Antibody side chains against a bacterial cold-shock domain

A lysine stands on a loop at one side of the binding site, offering a positive charge at the end of a long, flexible hydrocarbon stem. Beside it, phenylalanines line the face of a small beta sheet. This surface belongs to the target, a bacterial protein containing a cold-shock domain (CSD), and the binder was an antibody Fv with a heavy and a light chain. All structures and binding effects described here were predicted by computer, and none is an experimental finding.

Target sequence: MAQGTVKWFNGAKGFGFITPEGGGADLFVHSSALGGDLQRLEDGQSVRFTVTQGAKGLQATEVSTC

Starting binder: VH: QVQLQESGPGLVKPSETLSLTCTVSGGSVSDLNYNWGWIRQPPGKGLEWIGSILNSEGTNYNPSLKSRVTISVDTSKNQFSLKMNSMTAADTAVYYCAREDLILVSQERGTVSFYFDYWGQGTLVTVSS VL: QSALTQPPSVSGAPGQRVAISCTGSSAIIGRGSAFHWYQQLPRTAPKLLIYGSTNRASGVPDRFSGSQSGTSASLVITGLQPEDEADYFCQSWVQRSDVTVFGTGTKVTVL

Residues are numbered sequentially along each chain, without an antibody numbering scheme. Binder residues are marked heavy or light, and all others belong to the target. Each step made one or more replacements in the reference, meaning the best design up to that point, and was compared with it.

In the starting model, the lysine, Lys13, formed a salt bridge with heavy Glu100, while heavy Phe114 and light Trp93 lay against both it and Phe15. Heavy Leu102, Leu104 and Val112, all in CDR-H3, covered the aromatic face made by Phe15, Phe17 and Phe28.

The first step, heavy T111V in CDR-H3, appeared to have no effect on predicted binding. Threonine only grazed Phe17, and valine did the same. The two have nearly the same shape, and with so little contact, trading a hydroxyl for a methyl group probably mattered little. The starting design remained the reference.

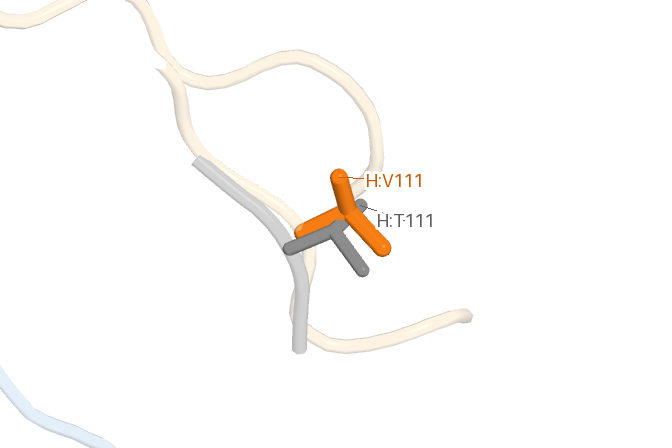
Heavy T111V, with no target residue near enough to draw; in the close-ups the old side chain is gray, the new one orange and the target's residues blue. The close-ups each come from a single predicted structure, whose polar contacts are dashed; the text follows the consensus of the predictions, so the two can differ.

Carrying heavy S52W in CDR-H2, the binder was predicted to attach less firmly. Serine had just reached Lys13, whereas tryptophan rested against it. Although some hydrogen bonds appeared elsewhere, heavy Asn55 lost its bond to Gln39, light Asp98 lost its bond to Asn10, and heavy Leu32 came away from Ser31. The large ring may have made room for itself at its neighbors' expense. It was not kept.

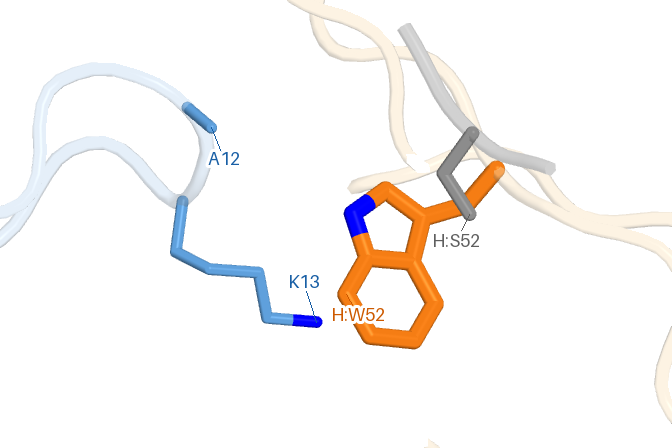
Heavy S52W beside target Ala12 and Lys13.

Next came heavy L102M+L104V in CDR-H3, and the computed effect was unfavorable. Methionine preserved the contacts with Phe15 and Phe28 and also reached Lys56, with a backbone hydrogen bond. The shorter valine held Phe28 but gave up Phe17. Heavy Val112 moved from Phe28 to Phe17, and the heavy Asn55 bond to Gln39 disappeared. A poorer fit over the aromatic face is a plausible reason, though neither replacement can be blamed separately. Both leucines stayed.

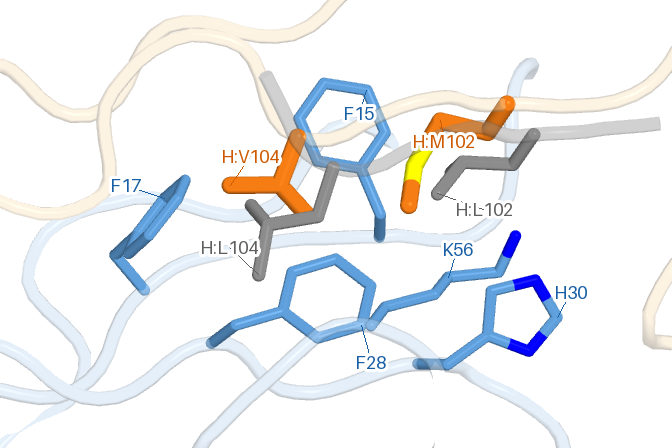
Heavy L102M+L104V with target Phe15, Phe17, Phe28, His30 and Lys56.

In the modelled complex, the heavy L54Y variant bound less favorably than the reference. This CDR-H2 leucine had skimmed Ser31 and the loop from Gly11 to Gly14. Tyrosine pressed against Lys13 and Gly14 and hydrogen-bonded to Ser31, but heavy Leu32 lost its own contact with that serine, and the light Asp98 bond to Asn10 went too. As at heavy position 52, an aromatic ring seems to have disturbed the surrounding fit, and the reference was unchanged.

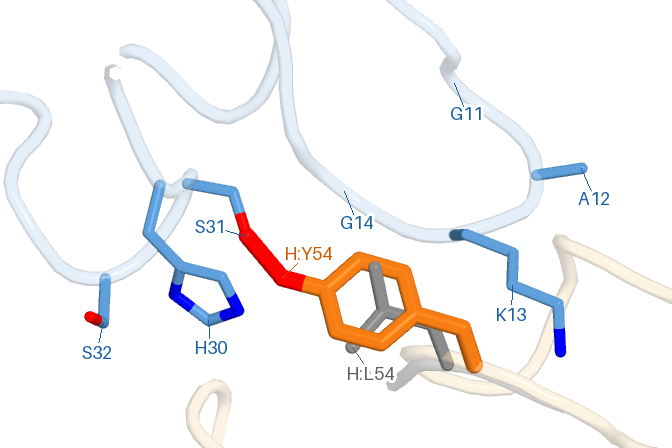
Heavy L54Y near target Gly11 to Gly14 and His30 to Ser32.

The following step introduced heavy G110E in CDR-H3, and the predicted outcome was an improvement. Glycine, having no side chain, had made only faint contact with Trp8 and Phe17. Glutamate extended along Lys7 and Phe17, forming a salt bridge with Lys7 and a hydrogen bond with Trp8. A carboxylate on a flexible stem suits a spot where a positive charge and a hydrogen-bond donor border an aromatic ring. These gains evidently outweighed the nearby negative charge of Asp26 and the loss of the light Asp98 bond to Asn10. This design became the reference.

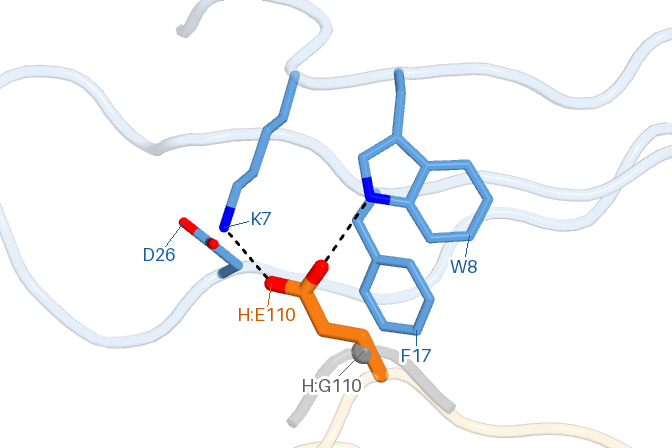
Heavy G110E among target Lys7, Trp8, Phe17 and Asp26.

Heavy N33K, in CDR-H1, appeared to improve binding in the model. Asparagine had hydrogen-bonded to Ser32. Lysine gave up that bond and lay against His30, which heavy Leu102 now contacted as well. The longer side chain may have helped cover the histidine ring, with no salt bridge involved. The replacement was carried forward alongside heavy Glu110.

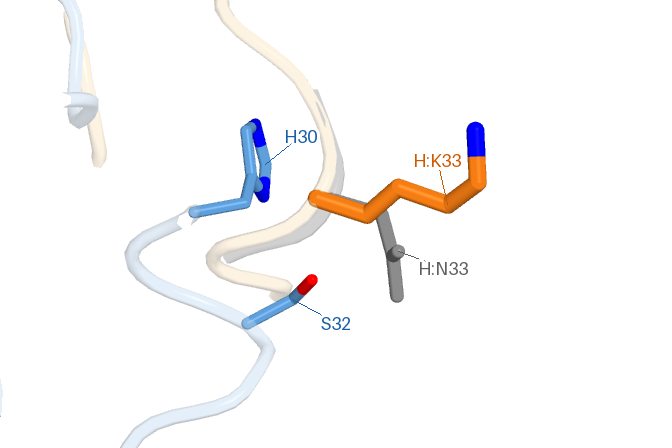
Heavy N33K with target His30 and Ser32.

With heavy G58N in CDR-H2, the binder was expected to hold the target less firmly. Glycine had been in slight contact with Gly11 and Ala12, and asparagine sat more closely against both while adding a hydrogen bond to Arg40. The contacts do not explain the decline. Glycine permits backbone shapes that strain other residues, which is one possibility. The glycine was retained.

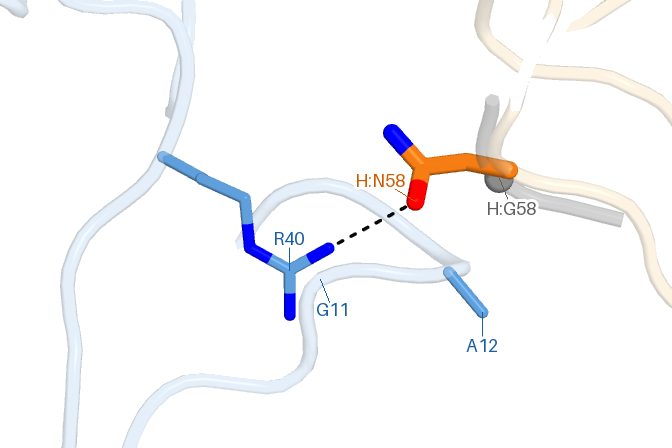
Heavy G58N near target Gly11, Ala12 and Arg40.

For heavy V29I in CDR-H1, the predicted effect was neutral. Neither valine nor isoleucine made lasting contact with the target, so the extra carbon presumably had nothing to contribute to the interface. The reference stood.

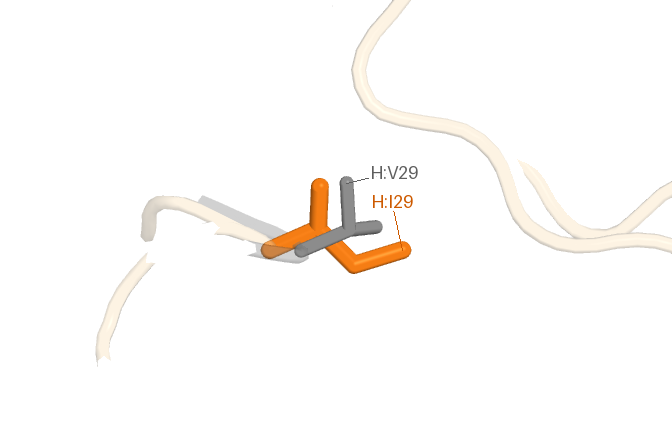
Heavy V29I, with no target residue close enough to be shown.

In the predicted complex, the heavy N35E+E110I variant bound far less favorably than the reference. In CDR-H1, glutamate turned a marginal contact with Lys13 into a salt bridge. In CDR-H3, isoleucine lay against Trp8 and Phe17 but could neither pair with Lys7 nor hydrogen-bond to Trp8. Heavy Leu102 also left His30. Given the earlier gain from heavy Glu110, its removal is a likely contributor, but crowding a further acid near heavy Glu100 could also have been costly. Neither replacement was kept.

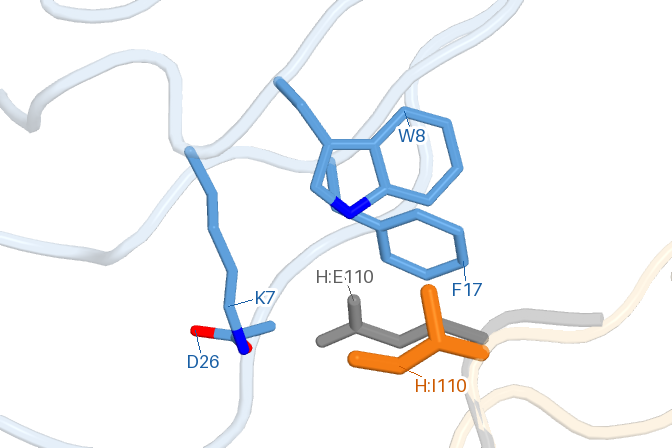
Heavy E110I with target Lys7, Trp8, Phe17 and Asp26.

The binder then received heavy D31L+N60D, and computed binding improved. In CDR-H1, leucine brushed Ser32, where aspartate had made no consistent contact. In CDR-H2, the new aspartate closed in on Lys13 and formed a salt bridge that the neutral asparagine could not. Heavy Asn35 also gained a hydrogen bond to the Lys13 backbone, while heavy Leu102 lost His30. The salt bridge is an appealing explanation, but the replacements were not tested apart. Both entered the new reference.

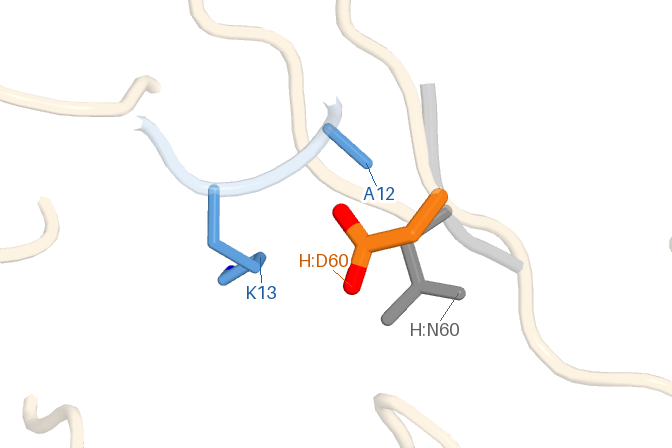
Heavy N60D beside target Ala12 and Lys13.

Heavy Q107F+V112I, both in CDR-H3, appeared to impair predicted binding severely. The glutamine had by now been hydrogen-bonding to the backbone of Asp26, Gly57 and Leu58. Phenylalanine, with no polar group on its side chain, kept only the contact with Gly57. Isoleucine met Phe15 much as valine had, and the heavy Asn35 bond to Lys13 was lost. The missing glutamine bonds look like the larger problem, although the pairing leaves this uncertain. The reference did not change.

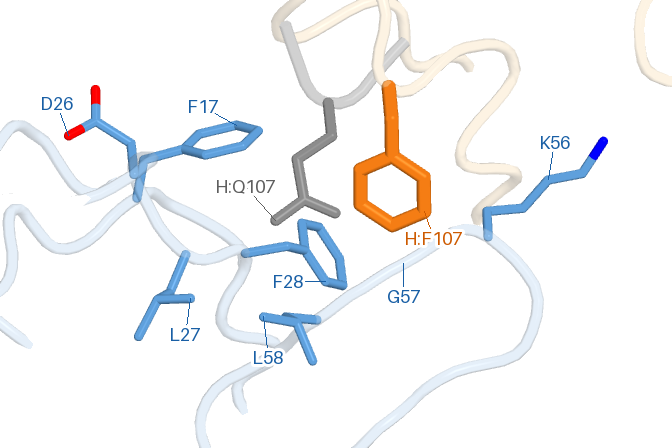
Heavy Q107F with target Phe17, Asp26 to Phe28 and Lys56 to Leu58.

Carrying heavy L104W in CDR-H3, the binder was predicted to attach much less firmly. Leucine had been resting on Phe28 and Lys56. Tryptophan added Phe17, Gln59 and a hydrogen bond to the Leu58 backbone, but the antibody settled in a different position on the target. Heavy Leu32 lost its hold on Ser31 and Gln39, and new contacts, including a salt bridge from heavy Asp101 to Lys56, did not compensate. The ring was probably too large for the existing arrangement, and leucine stayed.

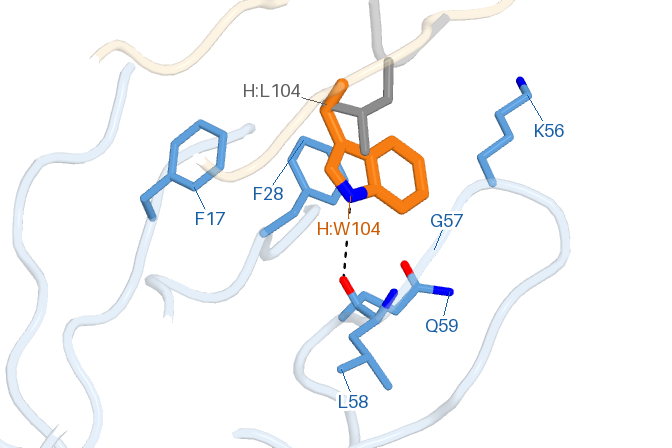
Heavy L104W among target Phe17, Phe28 and Lys56 to Gln59.

The next replacement, heavy L31I in CDR-H1, was neutral for modelled binding. Isoleucine grazed Ser32 just as leucine did, suggesting that the branching of this peripheral side chain mattered little. The reference kept its leucine.

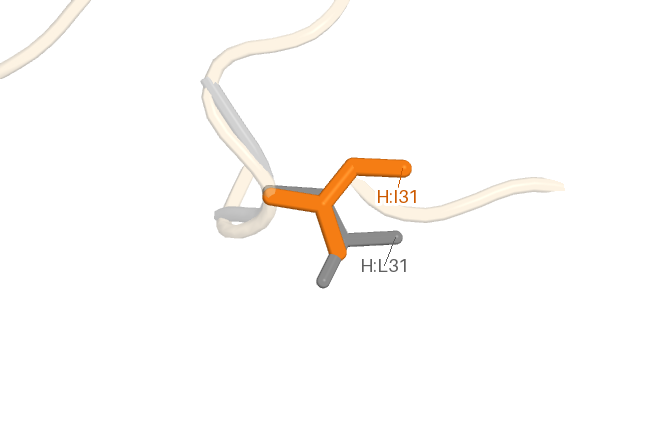
Heavy L31I, with no target residue within drawing range.

In the model, the heavy E100M+E110G variant bound far less favorably than the reference. Both replacements removed an acid from CDR-H3. Methionine lost the salt bridge to Lys13 and scarcely reached it, while glycine surrendered the links to Lys7 and Trp8. New contacts, such as a hydrogen bond from heavy Ser52 to Lys13, were not enough. Undoing the earlier gain at heavy position 110 probably accounted for part of the decline, but the share due to heavy position 100 is unknown. Both glutamates were retained.

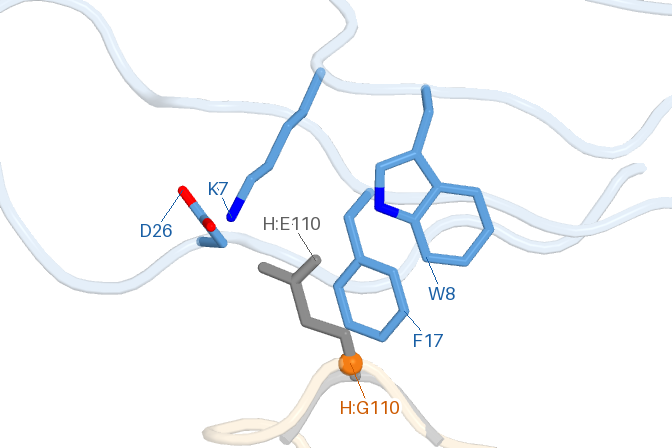
Heavy E110G with target Lys7, Trp8, Phe17 and Asp26.

Another step combined heavy Q107L + light W93N, and the predicted outcome was a steep decline. Leucine spread over Phe17, Asp26, Leu27, Phe28 and Gly57, yet made none of glutamine's hydrogen bonds to the target backbone. In CDR-L3, the small asparagine lost tryptophan's contacts with Lys13 and Phe15. Either loss could have been responsible, and the wider hydrophobic contact did not offset them. The pair was discarded.

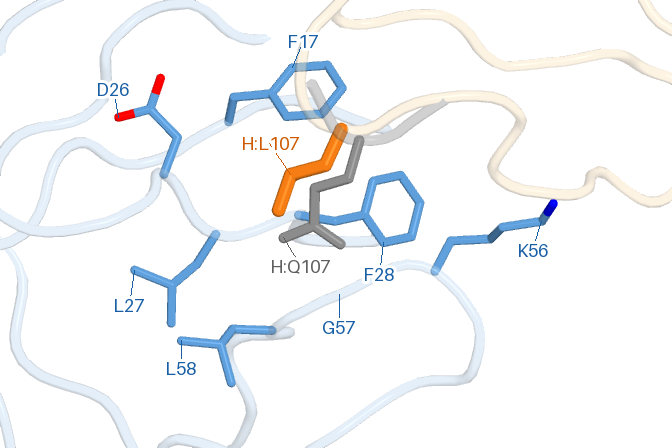
Heavy Q107L with target Phe17, Asp26 to Phe28 and Lys56 to Leu58.

Heavy T59Y + light W93D appeared to weaken binding greatly in the prediction. In CDR-H2, tyrosine stayed at the fringe of Ala12, as threonine had. The light-chain aspartate made no sustained contact with the target, despite a charge complementary to Lys13, and the heavy Asp60 salt bridge to that lysine vanished. Both designs lacking light Trp93 thus fared much worse, which suggests a need for its broad ring, though each carried a second replacement. The reference was again unchanged.

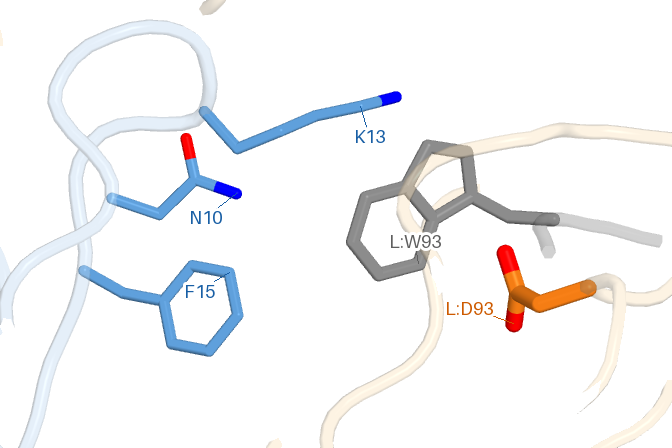
Light W93D near target Asn10, Lys13 and Phe15.

With heavy F114S in CDR-H3, the binder was expected to attach less firmly. Phenylalanine had lain against Lys13 and Phe15, whereas serine lost Phe15 and hardly met Lys13. Heavy Asn35 shifted its hydrogen bond from the backbone of Lys13 to that of Ala12, and heavy Leu102 left Phe28. Removing the ring probably left this part of the interface poorly filled, and the serine was not kept.

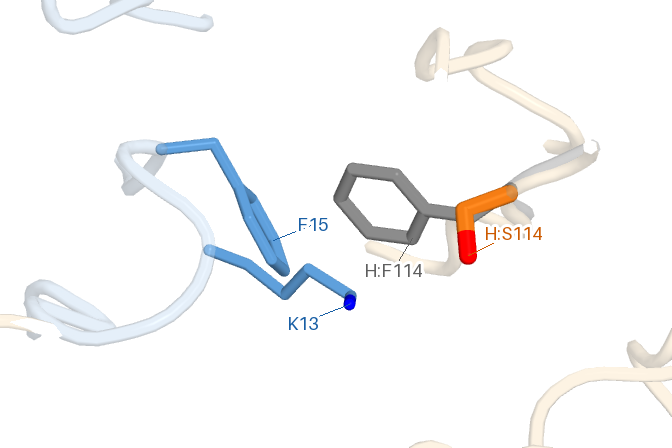
Heavy F114S beside target Lys13 and Phe15.

For heavy F114L, the computed effect was strongly unfavorable. Leucine maintained contact with Lys13 but not with Phe15. Hydrophobic character alone was therefore insufficient, and since both replacements here lost Phe15, the reach and flat shape of phenylalanine seem important. The contacts do not show why leucine cost more than serine. Phenylalanine stayed.

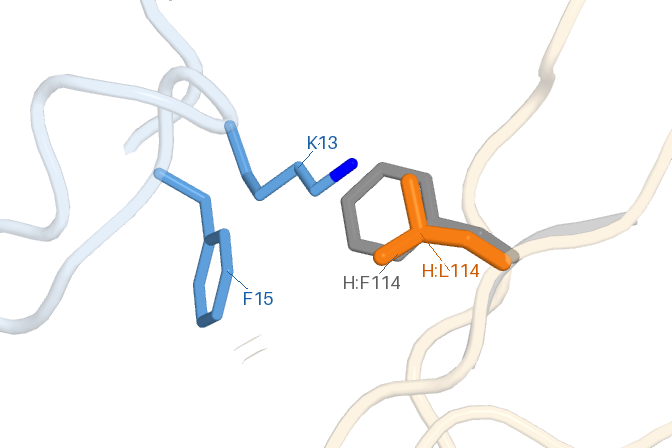
Heavy F114L beside target Lys13 and Phe15.

The best design overall carried heavy D31L+N33K+N60D+G110E with the original light chain. It was predicted to bind far better than the start, and its interface was modelled with confidence. That model again showed the light Asp98 bond to Asn10, while heavy Lys33 no longer lay firmly against His30, leaving the reason for its benefit uncertain.

Final binder: VH: QVQLQESGPGLVKPSETLSLTCTVSGGSVSLLKYNWGWIRQPPGKGLEWIGSILNSEGTDYNPSLKSRVTISVDTSKNQFSLKMNSMTAADTAVYYCAREDLILVSQERETVSFYFDYWGQGTLVTVSS VL: QSALTQPPSVSGAPGQRVAISCTGSSAIIGRGSAFHWYQQLPRTAPKLLIYGSTNRASGVPDRFSGSQSGTSASLVITGLQPEDEADYFCQSWVQRSDVTVFGTGTKVTVL

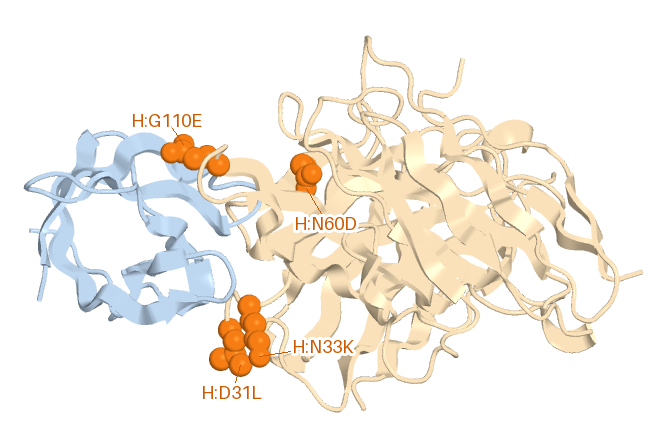
The whole final complex, with the target pale blue, the binder pale orange and the side chains that differ from the start as orange spheres.

For this target, the predictions favor well-placed acids facing the lysines. The clearest case is glutamate at heavy 110, serving Lys7 and Trp8. Heavy Glu100 and Asp60 paired with Lys13, although neither was tested alone. The predictions also favor aromatic rings spanning Lys13 and Phe15, namely heavy Phe114 and, less certainly, light Trp93. Medium-sized aliphatic side chains at heavy 102, 104 and 112 suited the phenylalanine face, and heavy 107 appears to need a hydrogen-bond donor such as glutamine for the target's exposed backbone. Lysine was preferred to asparagine at heavy 33, and glycine to asparagine at heavy 58, while conservative replacements at heavy 29, 31 and 111 made little difference.

The predictions argue against bulky rings at heavy 52, 54 and 104, smaller side chains at heavy 114, and trading polar anchors for hydrophobic contact. Several replacements added contacts and still lowered predicted binding, so a new contact should be judged together with whatever it displaces.